# Editing a minibinder for Mediator subunit 6

The target is Mediator of RNA polymerase II transcription subunit 6, from Agaricomycetes.

Target sequence: MSDQEWEIRTGRAIYVLQQTLPDFFEIGLVAAVDQAEGPAMNDGNLLRKGGKVPGRDDVEEIYSPKVTLSYTPPTALPPPFPRTLHLEGLPLYMASSVFVRHTMKALYTDLSVELRKMTVQSSASRSNNSASGFGQVPPSSESANPRDSLHRRQKSMFVRFGVSGKNRVSGAKGEWDVASTYTFSPISGLISTHTINNIHPAPHLSAYDMLRVGLRKLGLAGNDSEPKPGIGAGAACEGKNS

Starting binder sequence: DFDFKKLSKEEKKKVIEKQVKKTIKNVIKYLKEIKKALGGDSSKAQRQLLTFAAYFLAPLLDNIEDILKQ

Co-folded model of the target and the binder:
């Protein structure tokens, strides 16, 4: 695709995130835009049908089918937890968003999301530091396109947002500050990675102990068994009711 | 239906622990439904979902636990 089409596609994805993230708890994660009607999607139940929606042919996706989600807690969690959470693929990415939305709504009322900061960085970001100016800013370089269009197609977006809610049982206020970085495919212009940089406040180790105990009683904690062919893998799978 | 503020510190802890356990059970049930929708028995997909659930739930639950420790 041309550099102009790539910029349009990445800009569209940024626009969709900017417009829809504040409504996350009401409408869920928006993963596509209707070219005629914009980012509004009426179907909120994408998981049950594998993301099938009416008018799919007229809708532009904003996520790569191979999108990944990553989060590295600031403090290493105790074994058997890995250092970094990693999800691969759009189906699991969408599943995780539905999980977050439903879990938060089950725990809290009055949920809201506030977009606090959004900053786009690209290989031309050094020139973009003066983008607040009116009129034309002289380009710092007139480099010919034959060098490397993939080098010029390096773009990321930093997003910082606040989440707040009221605990349904205690009435206590929960409040989180989340920072994430999205990157874009230099080939397709679709979001290719989502890295959660920070969640503040960070979890305490005692919260993970409670989770491990609960998951272990249901046969899900410590899915640390070798892939399927072992005795432990079979038992673990049945314990998880998979 | 009950007044959480009138409970003793020990009673508050028990109520919060019950809420956490119930939430974990509901999350696990939901993850099983997602796994069915995504095509069944992929052990990699199950591991990724369960690991994600464990990591993501911990930050969401810390506010509750911190309240109990005060």

Every structure and outcome here comes from a prediction model, and no binding was measured.

## The binder's two helices

Trial 1 makes Q19D in helix 1 of the binder and A53L and D66G in helix 2, and the calculation disfavors the set. Neither this variant nor the starting design can be placed reliably on the target, so contacts cannot explain the result. The start remains the parent sequence, the best design so far and the basis for the next edits.

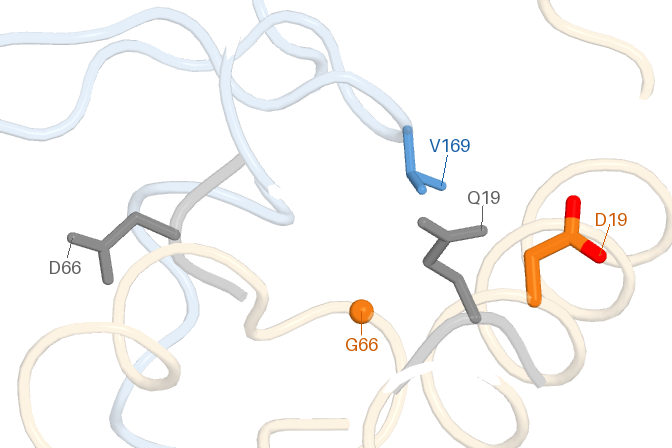
Q19D and D66G near target Val169, with the old binder laid onto the new pose; old side chains are gray, new ones orange and target residues blue. Throughout, dashed lines are the polar contacts of just the one model drawn; the discussion ignores those that don't recur across predictions.

Trial 2 combines Q19A, P59S and I67T, which the calculation neither favors nor disfavors. The binder's placement stays uncertain, and the edits are dropped. Proline usually strains a helix, but replacing binder Pro59 with serine is not enough in this combination.

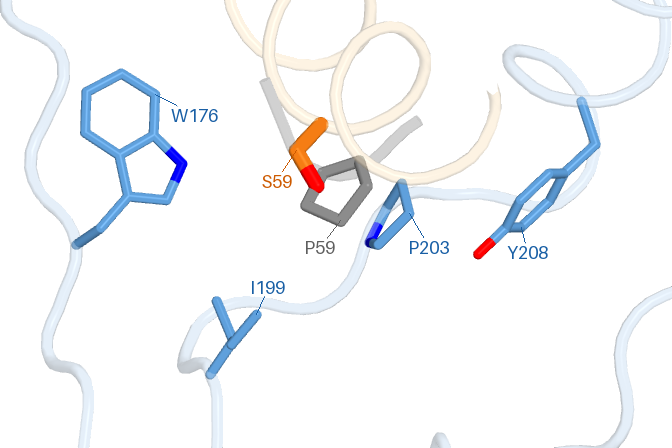
P59S with target Trp176, Ile199, Pro203 and Tyr208.

In trial 3, L38E, A54N and Y55T are disfavored. All three put polar side chains in place of hydrophobic or aromatic ones, but without a dependable pose, no particular contact can be blamed.

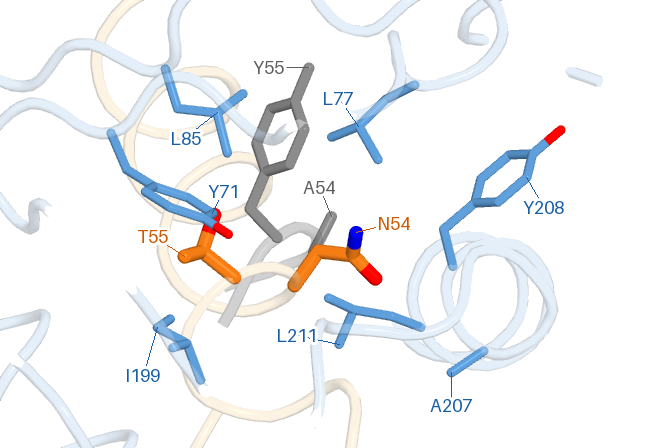
Y55T and A54N with target Tyr71, Leu77, Leu85 and Leu211.

Trial 4 brings V20I, P59Y and N63D, and the calculation strongly favors them. A defined pose appears. Binder Tyr59 hydrogen-bonds to target Tyr71 and the backbone of Ile199, while lying against Tyr71, Ile199, Ala202 and Pro203. Binder Asp63 hydrogen-bonds to target Tyr108 and rests on Trp176, and binder Ile20 meets target Met210.

Tyrosine plausibly offers what serine could not: a broad ring for a hydrophobic patch, with a hydroxyl at its far end. The edits share the credit, and all three enter the parent sequence.

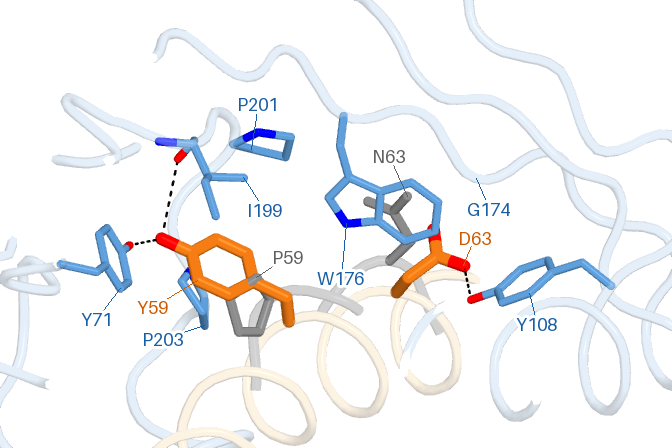
P59Y and N63D with target Tyr71, Tyr108, Trp176, Ile199 and Pro203.

## Helix 2, from target Glu88 to Tyr108

With K44H, L50F and D63A, trial 5 is strongly disfavored, and the pose becomes uncertain again. In the parent sequence, Lys44 forms a salt bridge with target Glu88, Leu50 touches target Phe81, and Asp63 bonds to target Tyr108. Histidine is shorter than lysine and usually uncharged, and alanine has no side-chain hydrogen bond to offer, so polar anchors at both ends of the helix may be lost together.

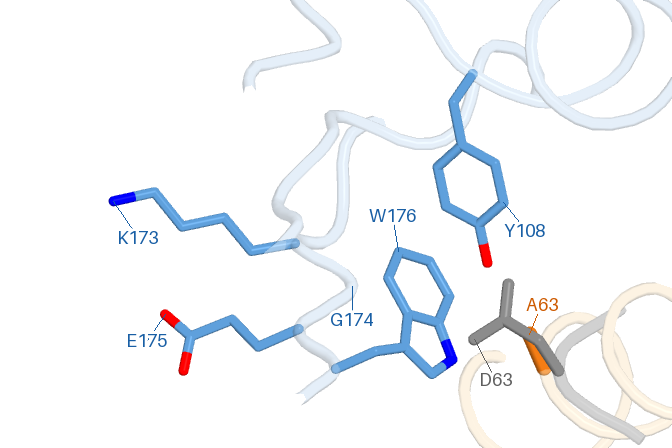
D63A with target Tyr108 and Trp176.

The calculation also strongly disfavors trial 6, made of A45I, F52R and D63W, which likewise has no reliable placement. Binder Phe52 had filled a largely hydrophobic pocket of target Leu69, Leu85, Leu87, Ser96, Phe99 and Val100, an unlikely home for a charged arginine. The other edits add bulk where binder Ala45 met target Leu92 and remove the carboxylate facing target Tyr108, so either could contribute.

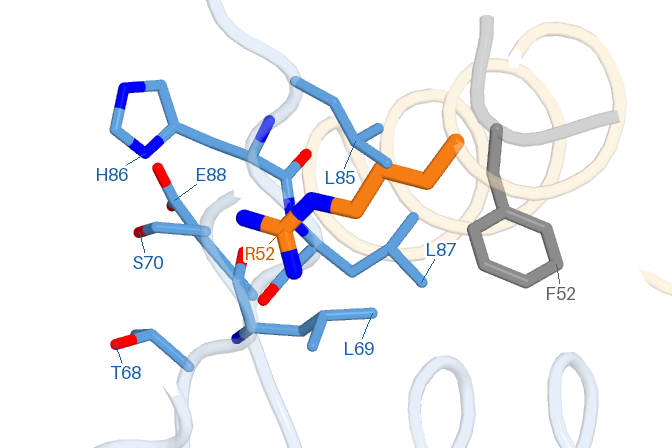
F52R near target Leu69, Leu85 and Leu87, with the variant laid onto the earlier design's pose.

## Around the target's Val169 and His204 loops

Trial 7 tests F4M, L50A and K69R and is heavily disfavored. Binder Met4 keeps the phenylalanine's contact with target Ser170 and adds Val169. However, Ala50 no longer reaches target Phe81, and Arg69 only grazes target His204, where lysine had hydrogen-bonded to both His204 and Ser206. Binder Thr51 also leaves Phe81, and Tyr55 loses its bond to the backbone of target Leu77. These losses along helix 2 probably outweigh the small gains.

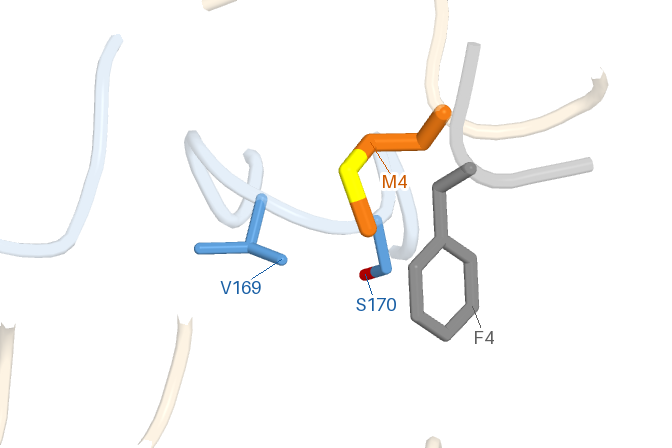
F4M with target Val169 and Ser170.

F2Y, Q19M and D66L make up trial 8, which the calculation disfavors by a wide margin. Binder positions 2 and 66 go from marginal contact to none that persists. Met19 touches target Leu107 and Val169 but lacks the amide through which Gln19 bonded to target Asn167. Binder Ile20 and Thr23 also lose target Met210 and Leu107, respectively, suggesting that helix 1 sits less snugly.

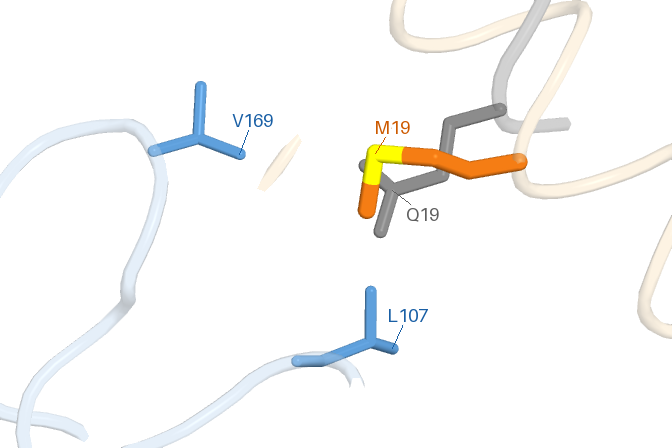
Q19M near target Leu107 and Val169, with the old binder laid onto the new pose.

Trial 9 applies D62E, D63S and E65Q, and is strongly disfavored. Binder Asp62 had hydrogen-bonded to the side chain and backbone of target His204; the longer glutamate merely brushes that loop. Ser63 keeps the bond to target Tyr108 but gives up Trp176, and Gln65 loses the glutamate's bond to target Ser206. Even conservative swaps seem to matter where hydrogen bonds depend on precise reach and geometry.

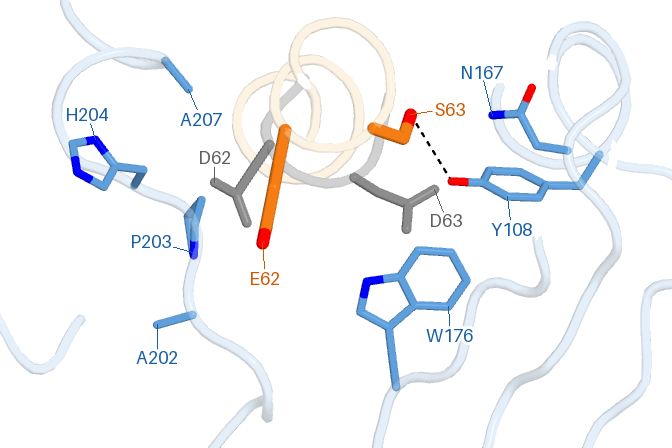
D62E and D63S with target Tyr108, Trp176, Pro203 and His204.

In trial 10, the calculation comes down heavily against I28V, K44R and A58F. Binder Val28 still meets target Leu218. Phe58 adds target Leu77, Ala207 and Leu211 to the alanine's contacts with Pro203 and Tyr208. Yet Arg44, despite its charge, loses the salt bridge to target Glu88, binder Gln48 loses contact with that residue too, and Leu50 and Thr51 leave target Phe81. One reading is that the large ring props helix 2 away from its other partners.

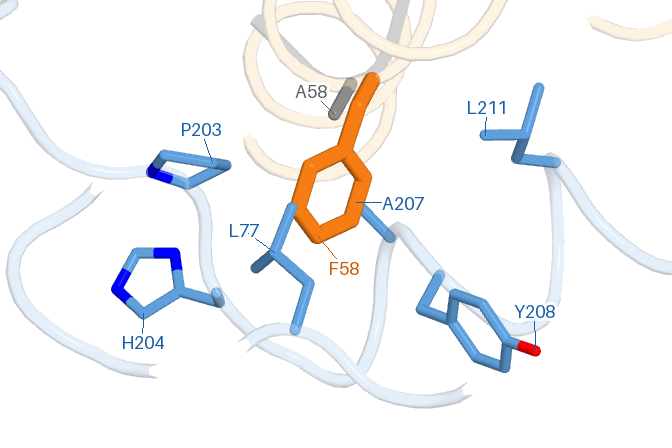
A58F with target Leu77, Pro203, Ala207, Tyr208 and Leu211.

Trial 11 introduces V27A, D62N and I67Q, a set the calculation favors. Binder Ile67 had made only glancing contact with target Ser170 and Ala172, whereas Gln67 hydrogen-bonds to target Asn167 and Ser170, a sensible match for polar neighbors. Asn62, the same length as aspartate, keeps the bond to the backbone of target His204, though not to its side chain.

Binder Ala27 still touches target Phe99, and its smaller size may let helix 1 settle closer: Ile24, Ile28 and Leu38 gain target Leu211, Leu215 and Pro91, respectively. All three edits are carried forward.

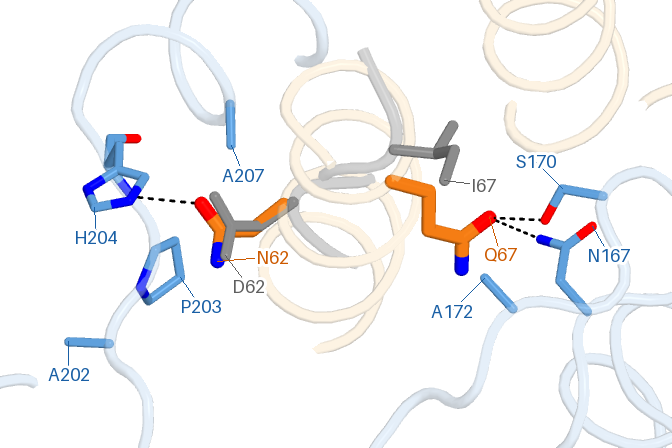
D62N and I67Q with target Asn167, Ser170, Ala172 and His204.

Trial 12, with Q19Y, T23L and N62Y, is strongly disfavored. Binder Tyr19 and Leu23 keep their predecessors' contacts with target Leu107, but both Tyr19 and Gln67 lack the earlier bonds to target Asn167. Tyr62 spreads across target Pro201 through His204 and forfeits the backbone hydrogen bond. Larger side chains appear to be a poor exchange for well-placed amides here.

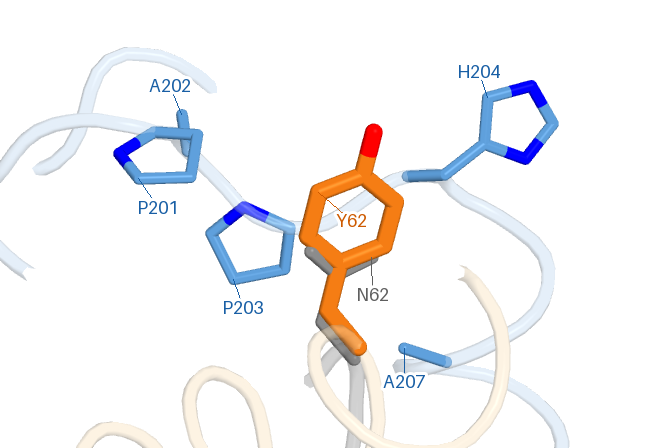
N62Y with target Pro201, Ala202, Pro203 and His204.

## Target Glu88, Phe99 and Tyr71

The edits of trial 13, I20L, L31E and Q48Y, are sharply disfavored by the calculation. Binder Gln48 had hydrogen-bonded to the side chain and backbone of target Glu88; tyrosine makes neither bond and lies against target Leu87 and Leu92. Binder Glu31 loses the leucine's hydrophobic contact with target Phe99, and Leu20 loses target Met210. Helix 1 gains polar contacts, including a salt bridge from Glu17 to target Lys217, but these apparently do not compensate.

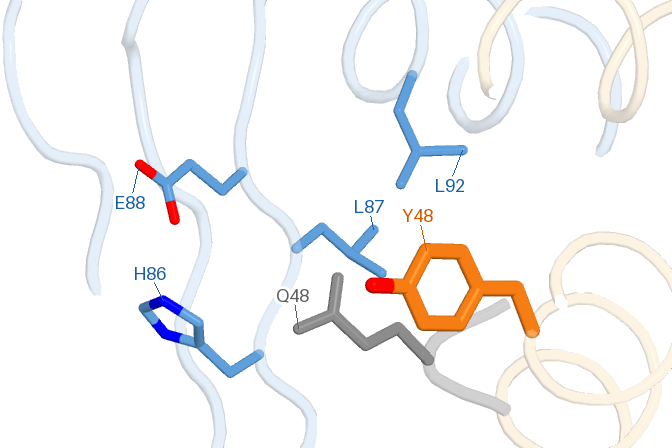
Q48Y with target His86, Leu87, Glu88 and Leu92.

Trial 14 makes L31A, A37W and Y59F and is disfavored. Binder Phe59 stays among target Tyr71, Trp176, Ile199 and Pro203, but without a hydroxyl it cannot bond to Tyr71. Ala31 falls short of target Phe99. Trp37 finds target Leu47 and Arg48, where alanine had no lasting partner, yet that new surface seems worth less than what is lost.

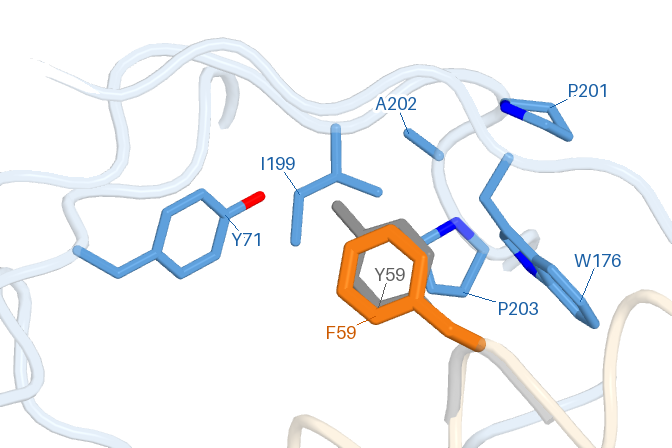
Y59F with target Tyr71, Trp176, Ile199 and Pro203.

For trial 15, the calculation favors N26F, Y30L and A58V. Binder Asn26 had no stable contact, while Phe26 lies on target His102, Thr103 and Ala106, along a helix. One turn away, binder Leu30 keeps target Phe99 and His102 but releases Val98. Val58 touches its surroundings only lightly, having lost the alanine's firmer contacts with target Pro203 and Tyr208. The new aromatic contact is the likeliest benefit, though it is not tested alone. All three edits join the parent sequence.

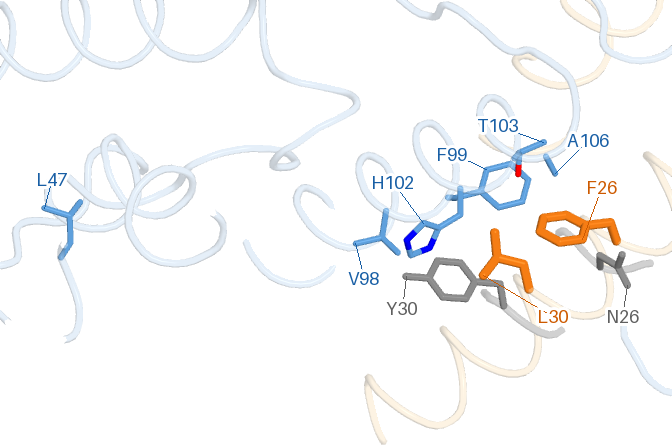
Y30L and N26F with target Phe99, His102, Thr103 and Ala106.

V15P, F26M and K44Q are disfavored in trial 16. Binder Met26 holds target Thr103 and Ala106 but loses His102, consistent with a ring covering this surface better. Neutral Gln44 cannot form the salt bridge to target Glu88, and binder Gln48 loses a hydrogen bond there too. Pro15 skims target Val169 much as valine did, although it may strain helix 1.

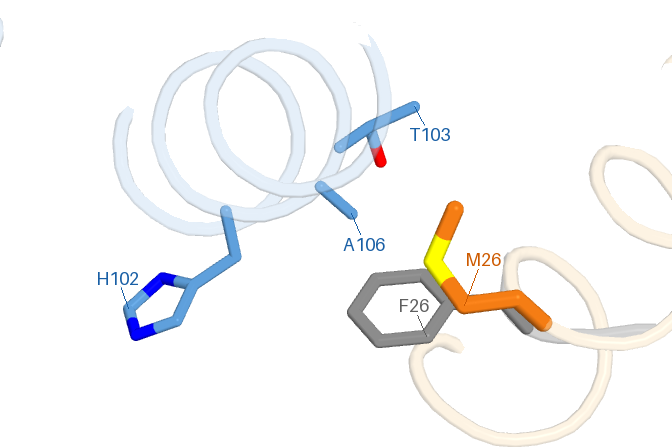
F26M with target His102, Thr103 and Ala106.

Trial 17 combines E17F, I24L and Y59V, which the calculation strongly disfavors. The pose shifts. Binder Val59 touches target Trp176 and Pro203 but loses Tyr71 and Ile199. Binder position 24 moves from target Met210, Leu211 and Gly214 to Leu215 and Leu218, while Phe17 comes to rest on Gly214. Losing the tyrosine anchor and reshaping helix 1's hydrophobic face could each displace the binder.

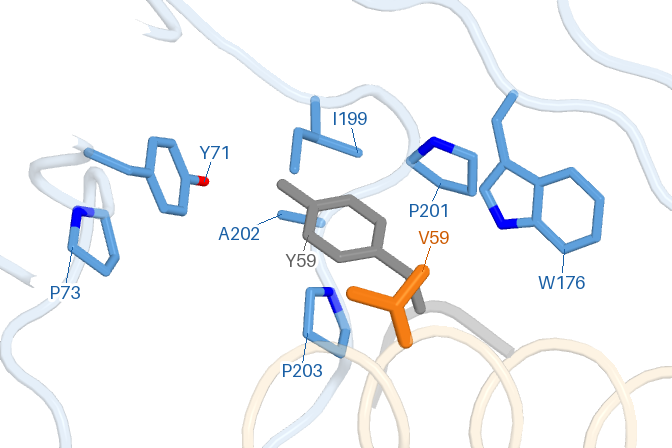
Y59V with target Tyr71, Trp176, Ile199 and Pro203.

In trial 18, K21R, K44E and A53V are disfavored. Binder Arg21 loses the lysine's contact with target Met210. Glu44 turns an attraction to target Glu88 into a likely repulsion, and their contact disappears, as does a bond from binder Gln48. Val53 still touches target Phe99, but binder Leu31 and Phe52 no longer do, perhaps because the branched side chain crowds the site.

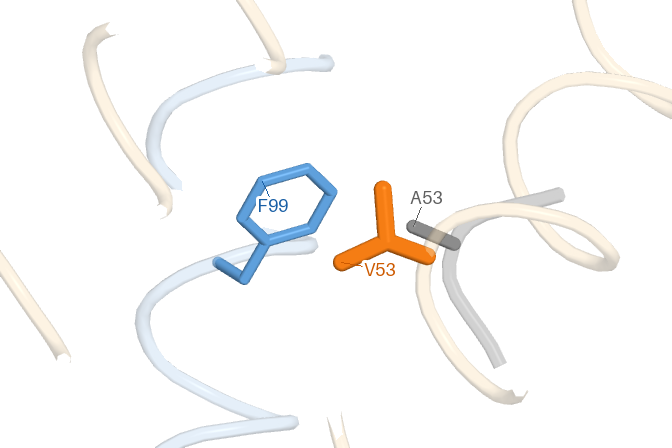
A53V with target Phe99.

## The whole interface

The best design is that of trial 15, carrying V20I, N26F, V27A, Y30L, A58V, P59Y, D62N, N63D and I67Q. The calculation strongly favors it over the start and predicts its interface with confidence.

Final binder sequence: DFDFKKLSKEEKKKVIEKQIKKTIKFAIKLLKEIKKALGGDSSKAQRQLLTFAAYFLVYLLNDIEDQLKQ

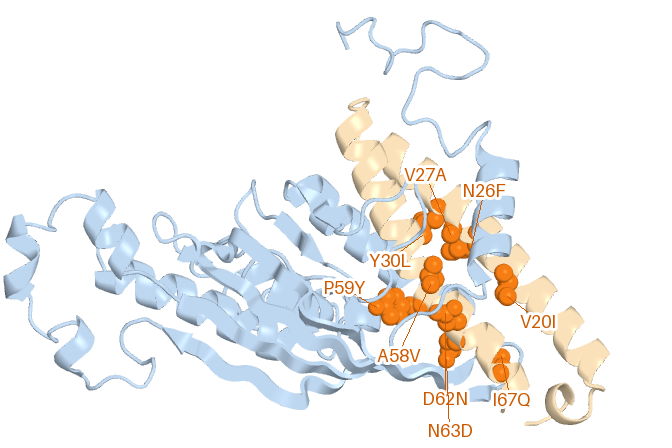
The final complex, with the target pale blue, the binder pale orange and side chains that differ from the start as orange spheres.

## What this target wants from a binder

Because edits came in groups, preferences at single positions are inferences. The predictions favor a hydrophobic center, with binder Phe52 in the pocket around target Leu85, Leu87 and Val100, and Tyr55 and Phe56 nearby. Tyr59 supplies both a ring and a hydroxyl for target Tyr71. On helix 1, they favor Phe26 against target His102, a small Ala27 with Leu30 and Leu31 around target Phe99, and Ile20 and Ile24 against target Met210.

Around that center, they favor polar side chains of the right length. Binder Lys44 and Gln48 face target Glu88, Asp63 meets target Tyr108, and Glu65 meets target Ser206. Binder Gln19 and Gln67 serve the target's Asn167 and Ser170 region, while a short Asn62 or Asp62 fits target His204.

The predictions argue against charges at binder positions 31 and 52, large rings at 58 and 62, and giving up Lys44 or the hydroxyl of Tyr59. Above all, they favor added hydrophobic contact that leaves the surrounding hydrogen bonds and salt bridge in place.